Side-chain changes in an antibody Fv modelled against an isomerase

The target is 1-(5-phosphoribosyl)-5-((5-phosphoribosylamino)methylideneamino)imidazole-4-carboxamide isomerase.

Target sequence: MIPSRVEAKQQSRVLLLQYPDGTSHELSFEYLRVLSPSAEVQGHGKPILQFGKKNVLLKGVEQAGNYALKLVFDDGHDSGLYTWDYLRKLCVEKELLWQRYLNDLNKAGRSR

Starting Fv, with each chain numbered sequentially: VH: QVQLVQSGAEVKKPGSSVKVSCKASGYTFTRDPIHWVRQAPGQGLEWMGIILILQGETYYNQRFKGRVTITADESTSTAYMELSSLRSEDTAVYYCAREIWSKQAFAYWGQGTLVTVSS VL: DIVMTQTPLSLSVTPGQPASISCRSSQSVLLLNGNTSLHWYLQKPGQSPQLLIYKASNRYSGVPDRFSGSGSGTDFTLKISRVEAEDVGVYYCMQSALFPYTFGQGTKLEIK

Structure prediction before any mutation:
């Protein structure tokens, strides 16, 4: 499902995704950054825990073809292609994935 | 210097499969998608599909009805296209192409691989 | 599928004279961000296609300035201000707005 509108809200640090069915979701820049679908984060099948990203900003939102967004973060990370399917998953499973991330941080003794 | 170098020409019988390779060099292989495009003799260009290499996601032209499989091997910077259940009308030159994401266009093409399907 | 229709299918041009090729899409080729996903390629005899124009009007690196692209909506034009012998080949428009990506039928350009 492709969003009807995408907007980066810098003050609240969220990406707004609006869908044709009238639903909308706000995904934090931190959430997007720590779950980036990039080699740096996905570790070639062994995900690498990201930490210290609480205050990250989104410098750019660029469309890649008809299938994805490329997100450019102020920490220099720009290698993730967020497909519409992946963004939908991040919207629908937000609470589960965020809690999993927080648990992983706690297990590793790391902070946001 | 970006290069896409494809495997050599093949002659196949109907009902068999062919797997064409496309070795990329001169850029970060996982950064941009690879597409496959074919051209039957004397005909135009036909898009077959795309692989988002890092994500492992693929999208195919439904005209091929599951006969096409596109894969990539990051360790060798090589993409593959496999076409199964070959028919004589699959005789074509098969190209790989790199999309530059910021241009949304195919800026680099392989040299092409002729696949001839004959009985 | 988006049908791309090129006219003419064949051109014979005296060296130094202009040429114009039309491409019409059966529906809009705009992306969510408003970019026009319409591109032009040249396939010289015996060669792979090469990119000339991307996003309707942007010349790719190394493409001579005698090539220009224009258009919006569903109607697009490639122009060559002064045709040279090296310009012979088949010109294709392509849309990358909707899967499956589709090409026009091609326009063969020859020198008189």
């Amino acid at each position: 499902m492709i969003p009807s509108r995408v907007e980066a809200k810098q003050q609240s640090r969220v990406l707004l995704l609006q869908y044709p069915d009238g639903t909308s979701h706000e995904l934090s820049f931190e959430y997007l950054r720590v779950l980036s679908p990039s080699a740096e984060v996905q570790g070639h099948g062994k995900p690498i825990l990201q930490f210290g990203k609480k205050n990250v900003l989104l410098k750019g939102v660029e469309q890649a073809g008809n299938y994805a967004l490329k997100l450019v973060f102020d920490d220099g990370h720009d290698s993730g292609l967020y497909t519409w399917d992946y963004l939908r998953k991040l919207c629908v499973e937000k609470e589960l994935l965020w809690q999993r991330y927080l648990n992983d941080l706690n297990k590793a003794g790391r902070s946001r | 210097q970006v290069q896409l170098v494809q495997s050599g020409a093949e002659v196949k019988k109907p009902g068999s499969s062919v797997k064409v390779s496309c070795k990329a060099s001169g850029y970060t292989f996982t950064r941009d998608p690879i597409h496959w495009v074919r051209q039957a003799p004397g005909q135009g260009l036909e898009w077959m599909g795309i692989i988002l290499i890092l994500q492992g996601e693929t999208y195919y032209n439904q005209r091929f009805k599951g006969r096409v499989t596109i894969t990539a091997d990051e360790s060798t910077s090589t993409a593959y296209m496999e076409l199964s259940s070959l028919r004589s009308e699959d005789t074509a030159v098969y190209y790989c192409a790199r999309e530059i994401w910021s241009k949304q266009a195919f800026a680099y093409w392989g040299q092409g691989t002729l696949v001839t399907v004959s009985s | 599928d988006i049908v791309m229709t090129q006219t003419p299918l064949s051109l014979s041009v005296t060296p130094g004279q202009p040429a114009s090729i039309s491409c019409r899409s059966s529906q809009s080729v705009l992306l969510l961000n408003g970019n026009t996903s319409l591109h032009w390629y040249l396939q010289k005899p015996g060669q792979s296609p090469q990119l000339l124009i991307y996003k309707a009007s942007n010349r790719y690196s190394g493409v001579p300035d005698r090539f220009s692209g224009s258009g919006s909506g569903t109607d697009f034009t490639l122009k060559i201000s002064r045709v040279e012998a090296e310009d012979v080949g088949v010109y294709y428009c392509m849309q990358s707005a909707l899967f499956p990506y589709t090409f026009g039928q091609g326009t063969k350009l020859e020198i008189k």

All structures and binding outcomes here are computed predictions, not measurements.

1. The predicted interaction between the target and the heavy-chain W101L variant benefits. In CDR-H3, Trp101 lies against target Glu62 and Lys70, whereas leucine meets target Leu81, and heavy-chain Tyr59 gains a hydrogen bond to target Asp85. Pairing two aliphatic side chains plausibly suits this site better than setting a bulky ring against charged ones. The variant becomes the current lead.

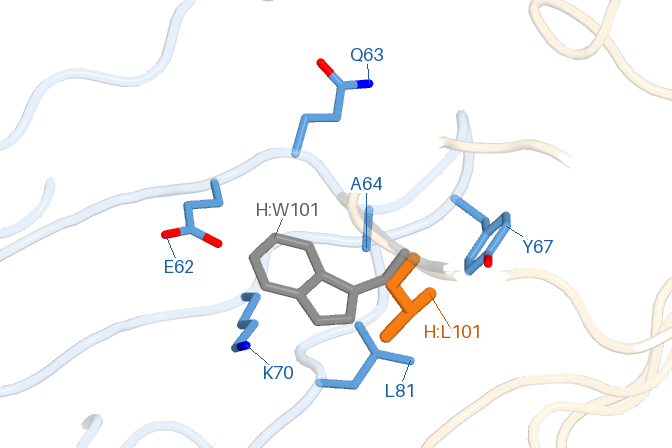
Heavy-chain W101L, with the old side chain gray, the new one orange and target residues, including Glu62, Lys70 and Leu81, blue. Each close-up shows one of several predicted models, with close polar atoms joined by dashes; the discussion ignores those that don't recur across predictions.

2. Introduced into the current lead, heavy-chain E57I produces a predicted gain in binding. Glu57 in CDR-H2 hydrogen-bonds to target Thr83 but sits near the like charge of target Asp85. Isoleucine only grazes Thr83, and the bond from heavy-chain Tyr59 to Asp85 disappears. Relief of repulsion appears to outweigh the lost bonds, and the change is kept.

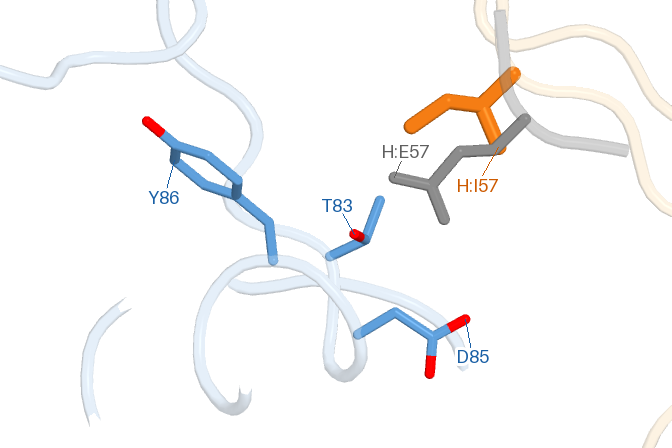
Heavy-chain E57I beside target Thr83, Asp85 and Tyr86.

3. Heavy-chain R31K together with light-chain L98E has a neutral influence on modelled binding. Arg31 in CDR-H1 forms a salt bridge with target Asp78 while lying near the positive target Lys70; lysine holds no lasting contact. In CDR-L3, either residue at position 98 merely brushes target Asn66. Losing an attraction and a repulsion together may balance out. Neither change is carried forward from this trial.

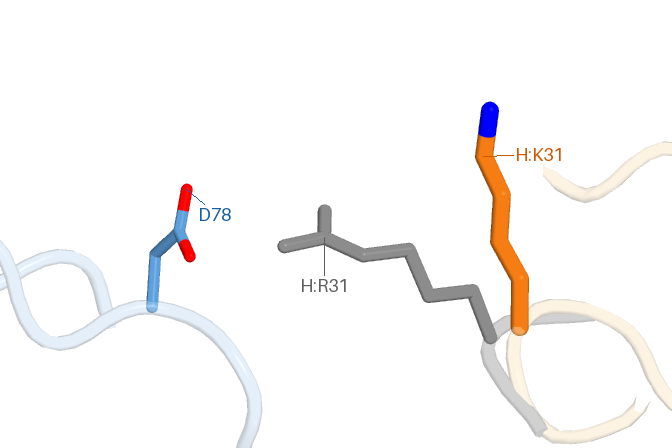
Heavy-chain R31K with target Asp78.

4. For heavy-chain Q55M with light-chain F99V, the computed verdict is strongly unfavorable. In the current lead, Gln55 of CDR-H2 hydrogen-bonds to the backbone of target Pro37 and rests on target Leu81, while Phe99 of CDR-L3 covers target Asn66 and Tyr67. The pair removes an amide and an aromatic ring, but the variant cannot be placed reliably on the target, so contacts cannot apportion the loss. Both changes are dropped.

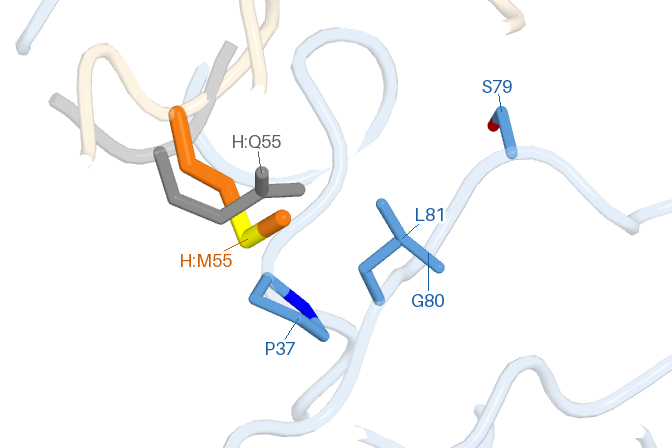
Heavy-chain Q55M near target Pro37, Ser79, Gly80 and Leu81.

5. Introducing heavy-chain L101E is expected to lower binding sharply. Leucine sits against target Ala64 and Leu81, whereas glutamate finds no stable partner. Heavy-chain Leu54 also leaves target Ser38, and heavy-chain Gln55 loses its backbone bond; new light-chain contacts with target Trp84 and Asn66 do not compensate. A carboxylate seems ill suited to this nonpolar patch, and leucine stays.

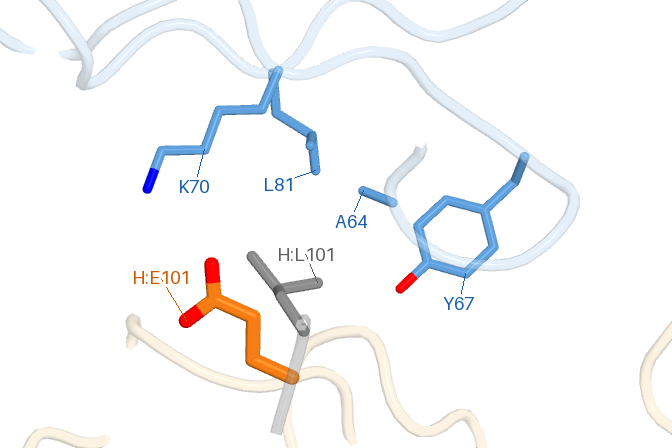
Heavy-chain L101E among target Ala64, Tyr67, Lys70 and Leu81.

6. The predicted outcome of heavy-chain Q55F is a large loss of binding. Phenylalanine lies against target Pro37 and Leu81 but cannot reproduce the glutamine's hydrogen bond. Heavy-chain Leu54 loses target Ser38 and Ala39, and heavy-chain Leu101 loses Leu81, although contacts form elsewhere with target Trp84 and Asp85. The ring may displace its neighbors as well as removing a polar anchor. The current lead stands.

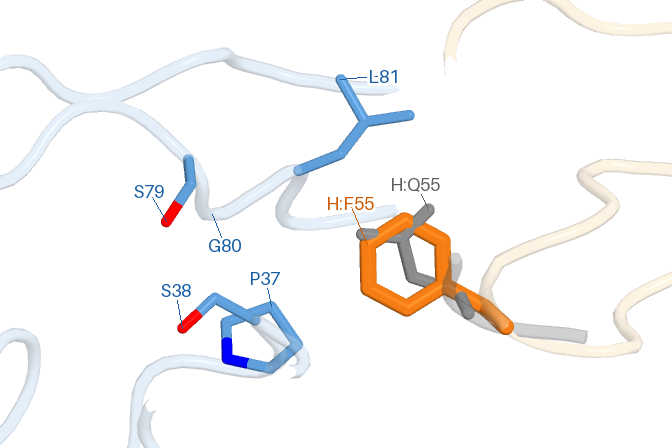
Heavy-chain Q55F with target Pro37, Ser38 and Leu81.

7. The modelled interaction between the target and the light-chain L32S variant suffers. Leu32 in CDR-L1 hydrogen-bonds through its backbone to target Gln63. Serine scarcely reaches that residue, and light-chain Asn33 loses its own backbone bond to it. Since these are main-chain bonds, leucine probably acts indirectly by holding the loop in position. The change is discarded.

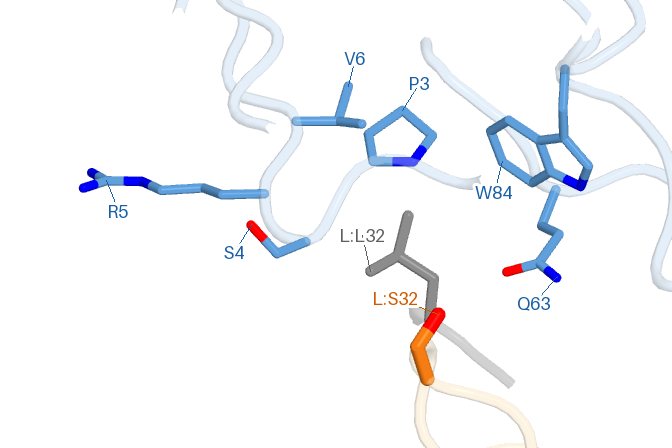
Light-chain L32S near target Ser4, Val6, Gln63 and Trp84.

8. Introduced into the current lead, heavy-chain L52W and light-chain L32F produce a large predicted loss in binding. Leu52 in CDR-H2 ordinarily rests on target Tyr67, and light-chain Leu32 bonds to target Gln63. The larger aromatic groups may crowd the interface, but the variant has no dependable modelled arrangement to confirm this or implicate either change alone. Both leucines remain.

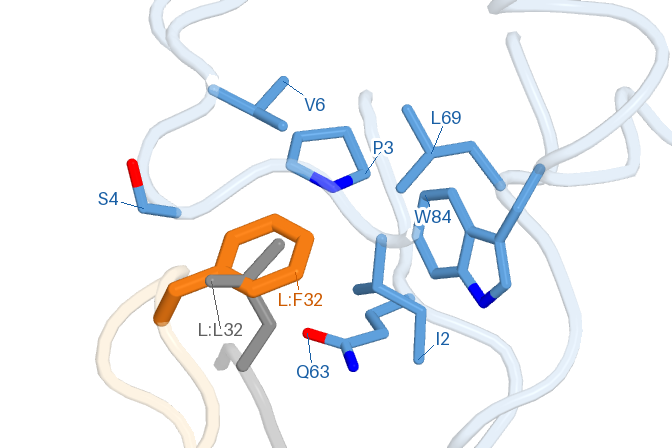
Light-chain L32F with target residues including Val6, Gln63, Leu69 and Trp84.

9. For light-chain Y101F, the computed binding verdict is strongly unfavorable. Tyr101 in CDR-L3 both presses against target Asn66 and hydrogen-bonds to it, while phenylalanine only skims Asn66 and the adjacent Tyr67. A backbone bond gained between light-chain Ala97 and Asn66 does not repair the loss. The side chains differ only by a hydroxyl, which suggests that its hydrogen bond matters greatly. Tyrosine is retained.

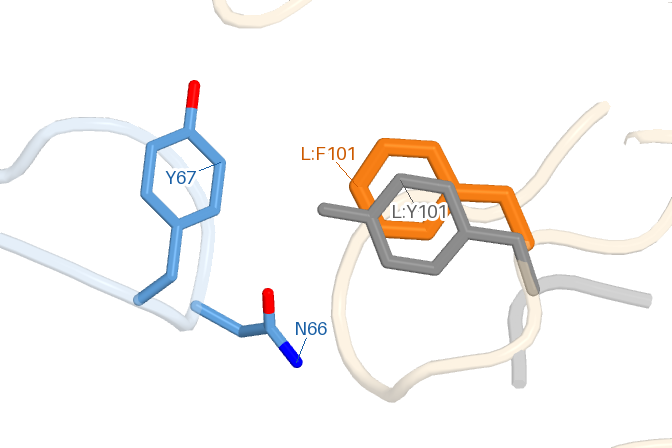
Light-chain Y101F beside target Asn66 and Tyr67.

10. Introducing heavy-chain I57V with light-chain L98E is expected to raise binding. Before and after, heavy-chain position 57 has only marginal contact with target Thr83, as does light-chain position 98 with target Asn66. The contacts do not explain the gain, and L98E has appeared only in pairs, so neither change can take the credit. Both enter the current lead.

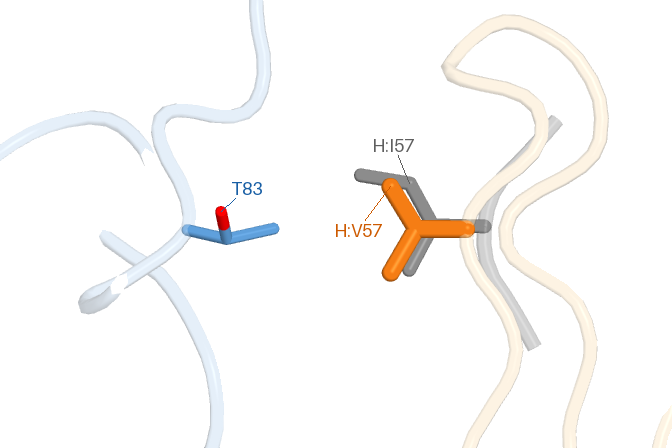
Heavy-chain I57V with target Thr83.

11. The predicted outcome of heavy-chain Y59H with light-chain L32G is a loss of binding. Tyr59 in CDR-H2 lightly touches target Tyr67, Thr83 and Asp85, whereas histidine keeps no regular contact. Light-chain positions 31 to 33 lose packing and backbone bonds at target Gln63, although heavy-chain Leu101 gains contact with Tyr67. The resemblance to L32S suggests a loosened CDR-L1, but histidine may contribute too. Neither change is kept.

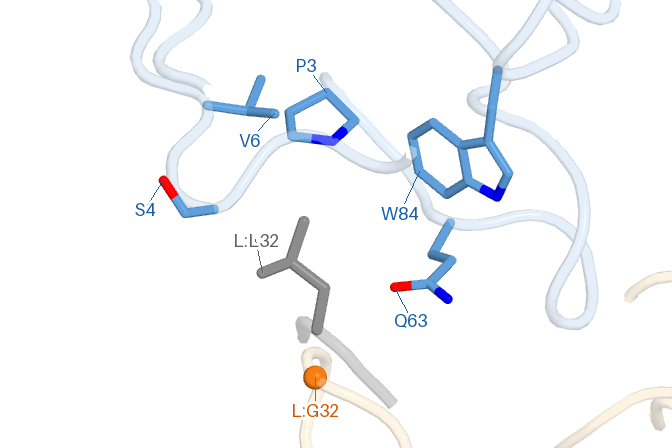
Light-chain L32G near target Ser4, Gln63 and Trp84.

12. The computed interaction between the target and the heavy-chain Q55I variant suffers. Isoleucine exchanges the backbone hydrogen bond to target Pro37 for nonpolar contact with Pro37 and Leu81. Among other shifts, heavy-chain Leu54 loses target Ala39, and heavy-chain Leu101 trades target Leu81 for Tyr67. As with phenylalanine, hydrophobic contact seems a poor substitute for the amide. Glutamine stays.

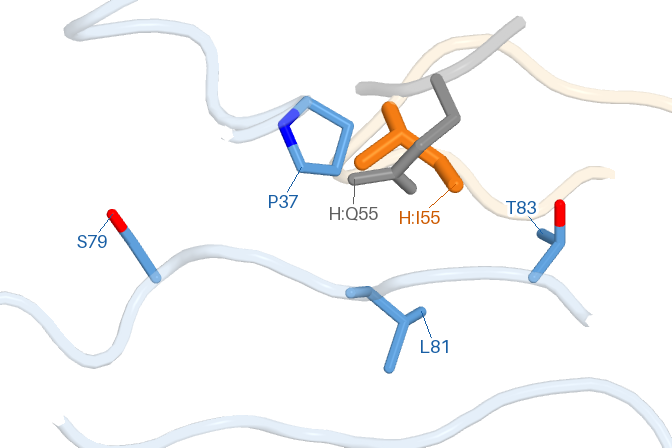
Heavy-chain Q55I among target Pro37, Ser79, Leu81 and Thr83.

13. Introduced into the current lead, heavy-chain L52I produces a predicted loss in binding. Both isomers lie against target Tyr67, but heavy-chain Gln55 now touches target Pro37 without hydrogen-bonding to it. Added contacts with target Trp84 and Asp85 do not offset this. Branching nearer the backbone may shift CDR-H2 enough to break that bond, and the change is set aside.

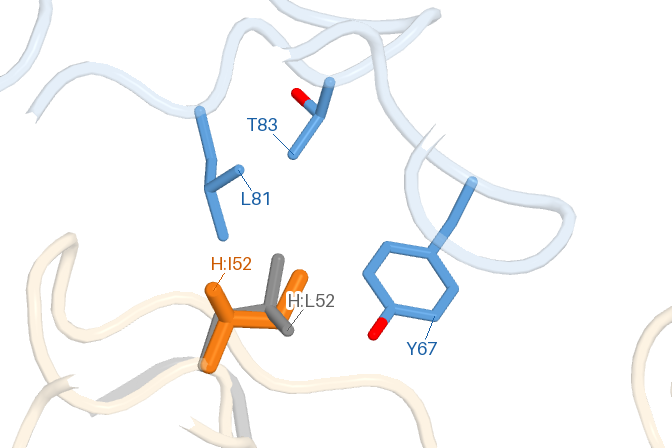
Heavy-chain L52I with target Tyr67, Leu81 and Thr83.

14. Light-chain L31H, within CDR-L1, disfavors modelled binding. Histidine preserves the leucine's contacts with target Gln63 and Asn66 and adds a hydrogen bond to Gln63, so contacts alone do not account for the result. Burying a polar ring may cost more than the new bond returns. The current lead is unchanged.

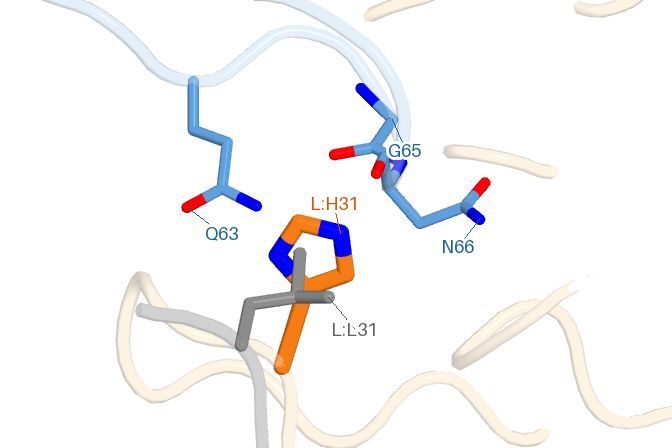
Light-chain L31H beside target Gln63, Gly65 and Asn66.

15. For light-chain S96G, the predicted binding verdict is favorable. This CDR-L3 position hardly meets target Asn66 with either residue, but heavy-chain Gln104 gains a hydrogen bond to the backbone of target Gln63. Removing the side chain may let neighboring CDR-H3 settle against the target. The change is carried forward.

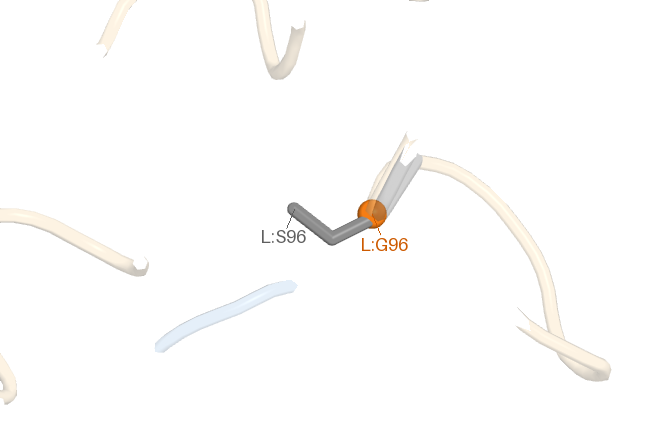
Light-chain S96G, with no target residue close enough to be drawn.

The best design is that of trial 15, which carries heavy-chain E57V and W101L and light-chain S96G and L98E. Its interface is modelled with confidence, and its predicted binding is far better than that of the starting Fv.

Final Fv: VH: QVQLVQSGAEVKKPGSSVKVSCKASGYTFTRDPIHWVRQAPGQGLEWMGIILILQGVTYYNQRFKGRVTITADESTSTAYMELSSLRSEDTAVYYCAREILSKQAFAYWGQGTLVTVSS VL: DIVMTQTPLSLSVTPGQPASISCRSSQSVLLLNGNTSLHWYLQKPGQSPQLLIYKASNRYSGVPDRFSGSGSGTDFTLKISRVEAEDVGVYYCMQGAEFPYTFGQGTKLEIK

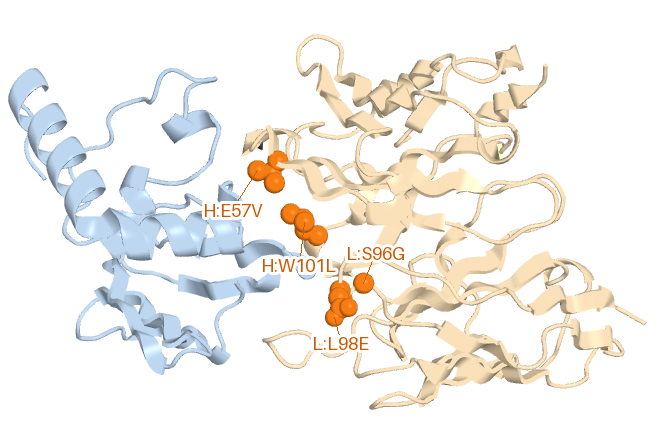
The final complex, with the target pale blue, the binder pale orange and side chains that differ from the start as orange spheres.

The predictions favor a binder that grips the target from Gln63 to Tyr67 while also holding Pro37 to Ala39 and Leu81. The preferred polar anchors are the hydroxyl of light-chain Tyr101 at target Asn66 and the amide of heavy-chain Gln55 at the target Pro37 backbone. Leucine fares best among the residues tried at heavy-chain 52, against target Tyr67, at heavy-chain 101, against target Leu81, and at light-chain 31 and 32, around target Gln63. Heavy-chain Ile50, Leu54, Glu99 and Gln104 and light-chain Asn33 and Phe99 complete the interface, although none is varied alone.

At the margins, the predictions favor an uncharged aliphatic residue at heavy-chain 57 and glycine at light-chain 96, and they tolerate glutamate at light-chain 98. They disfavor negative charge at heavy-chain 57 or 101, a small residue at light-chain 32, simultaneous aromatic bulk at heavy-chain 52 and light-chain 32, and the exchange of either polar anchor for a purely hydrophobic side chain.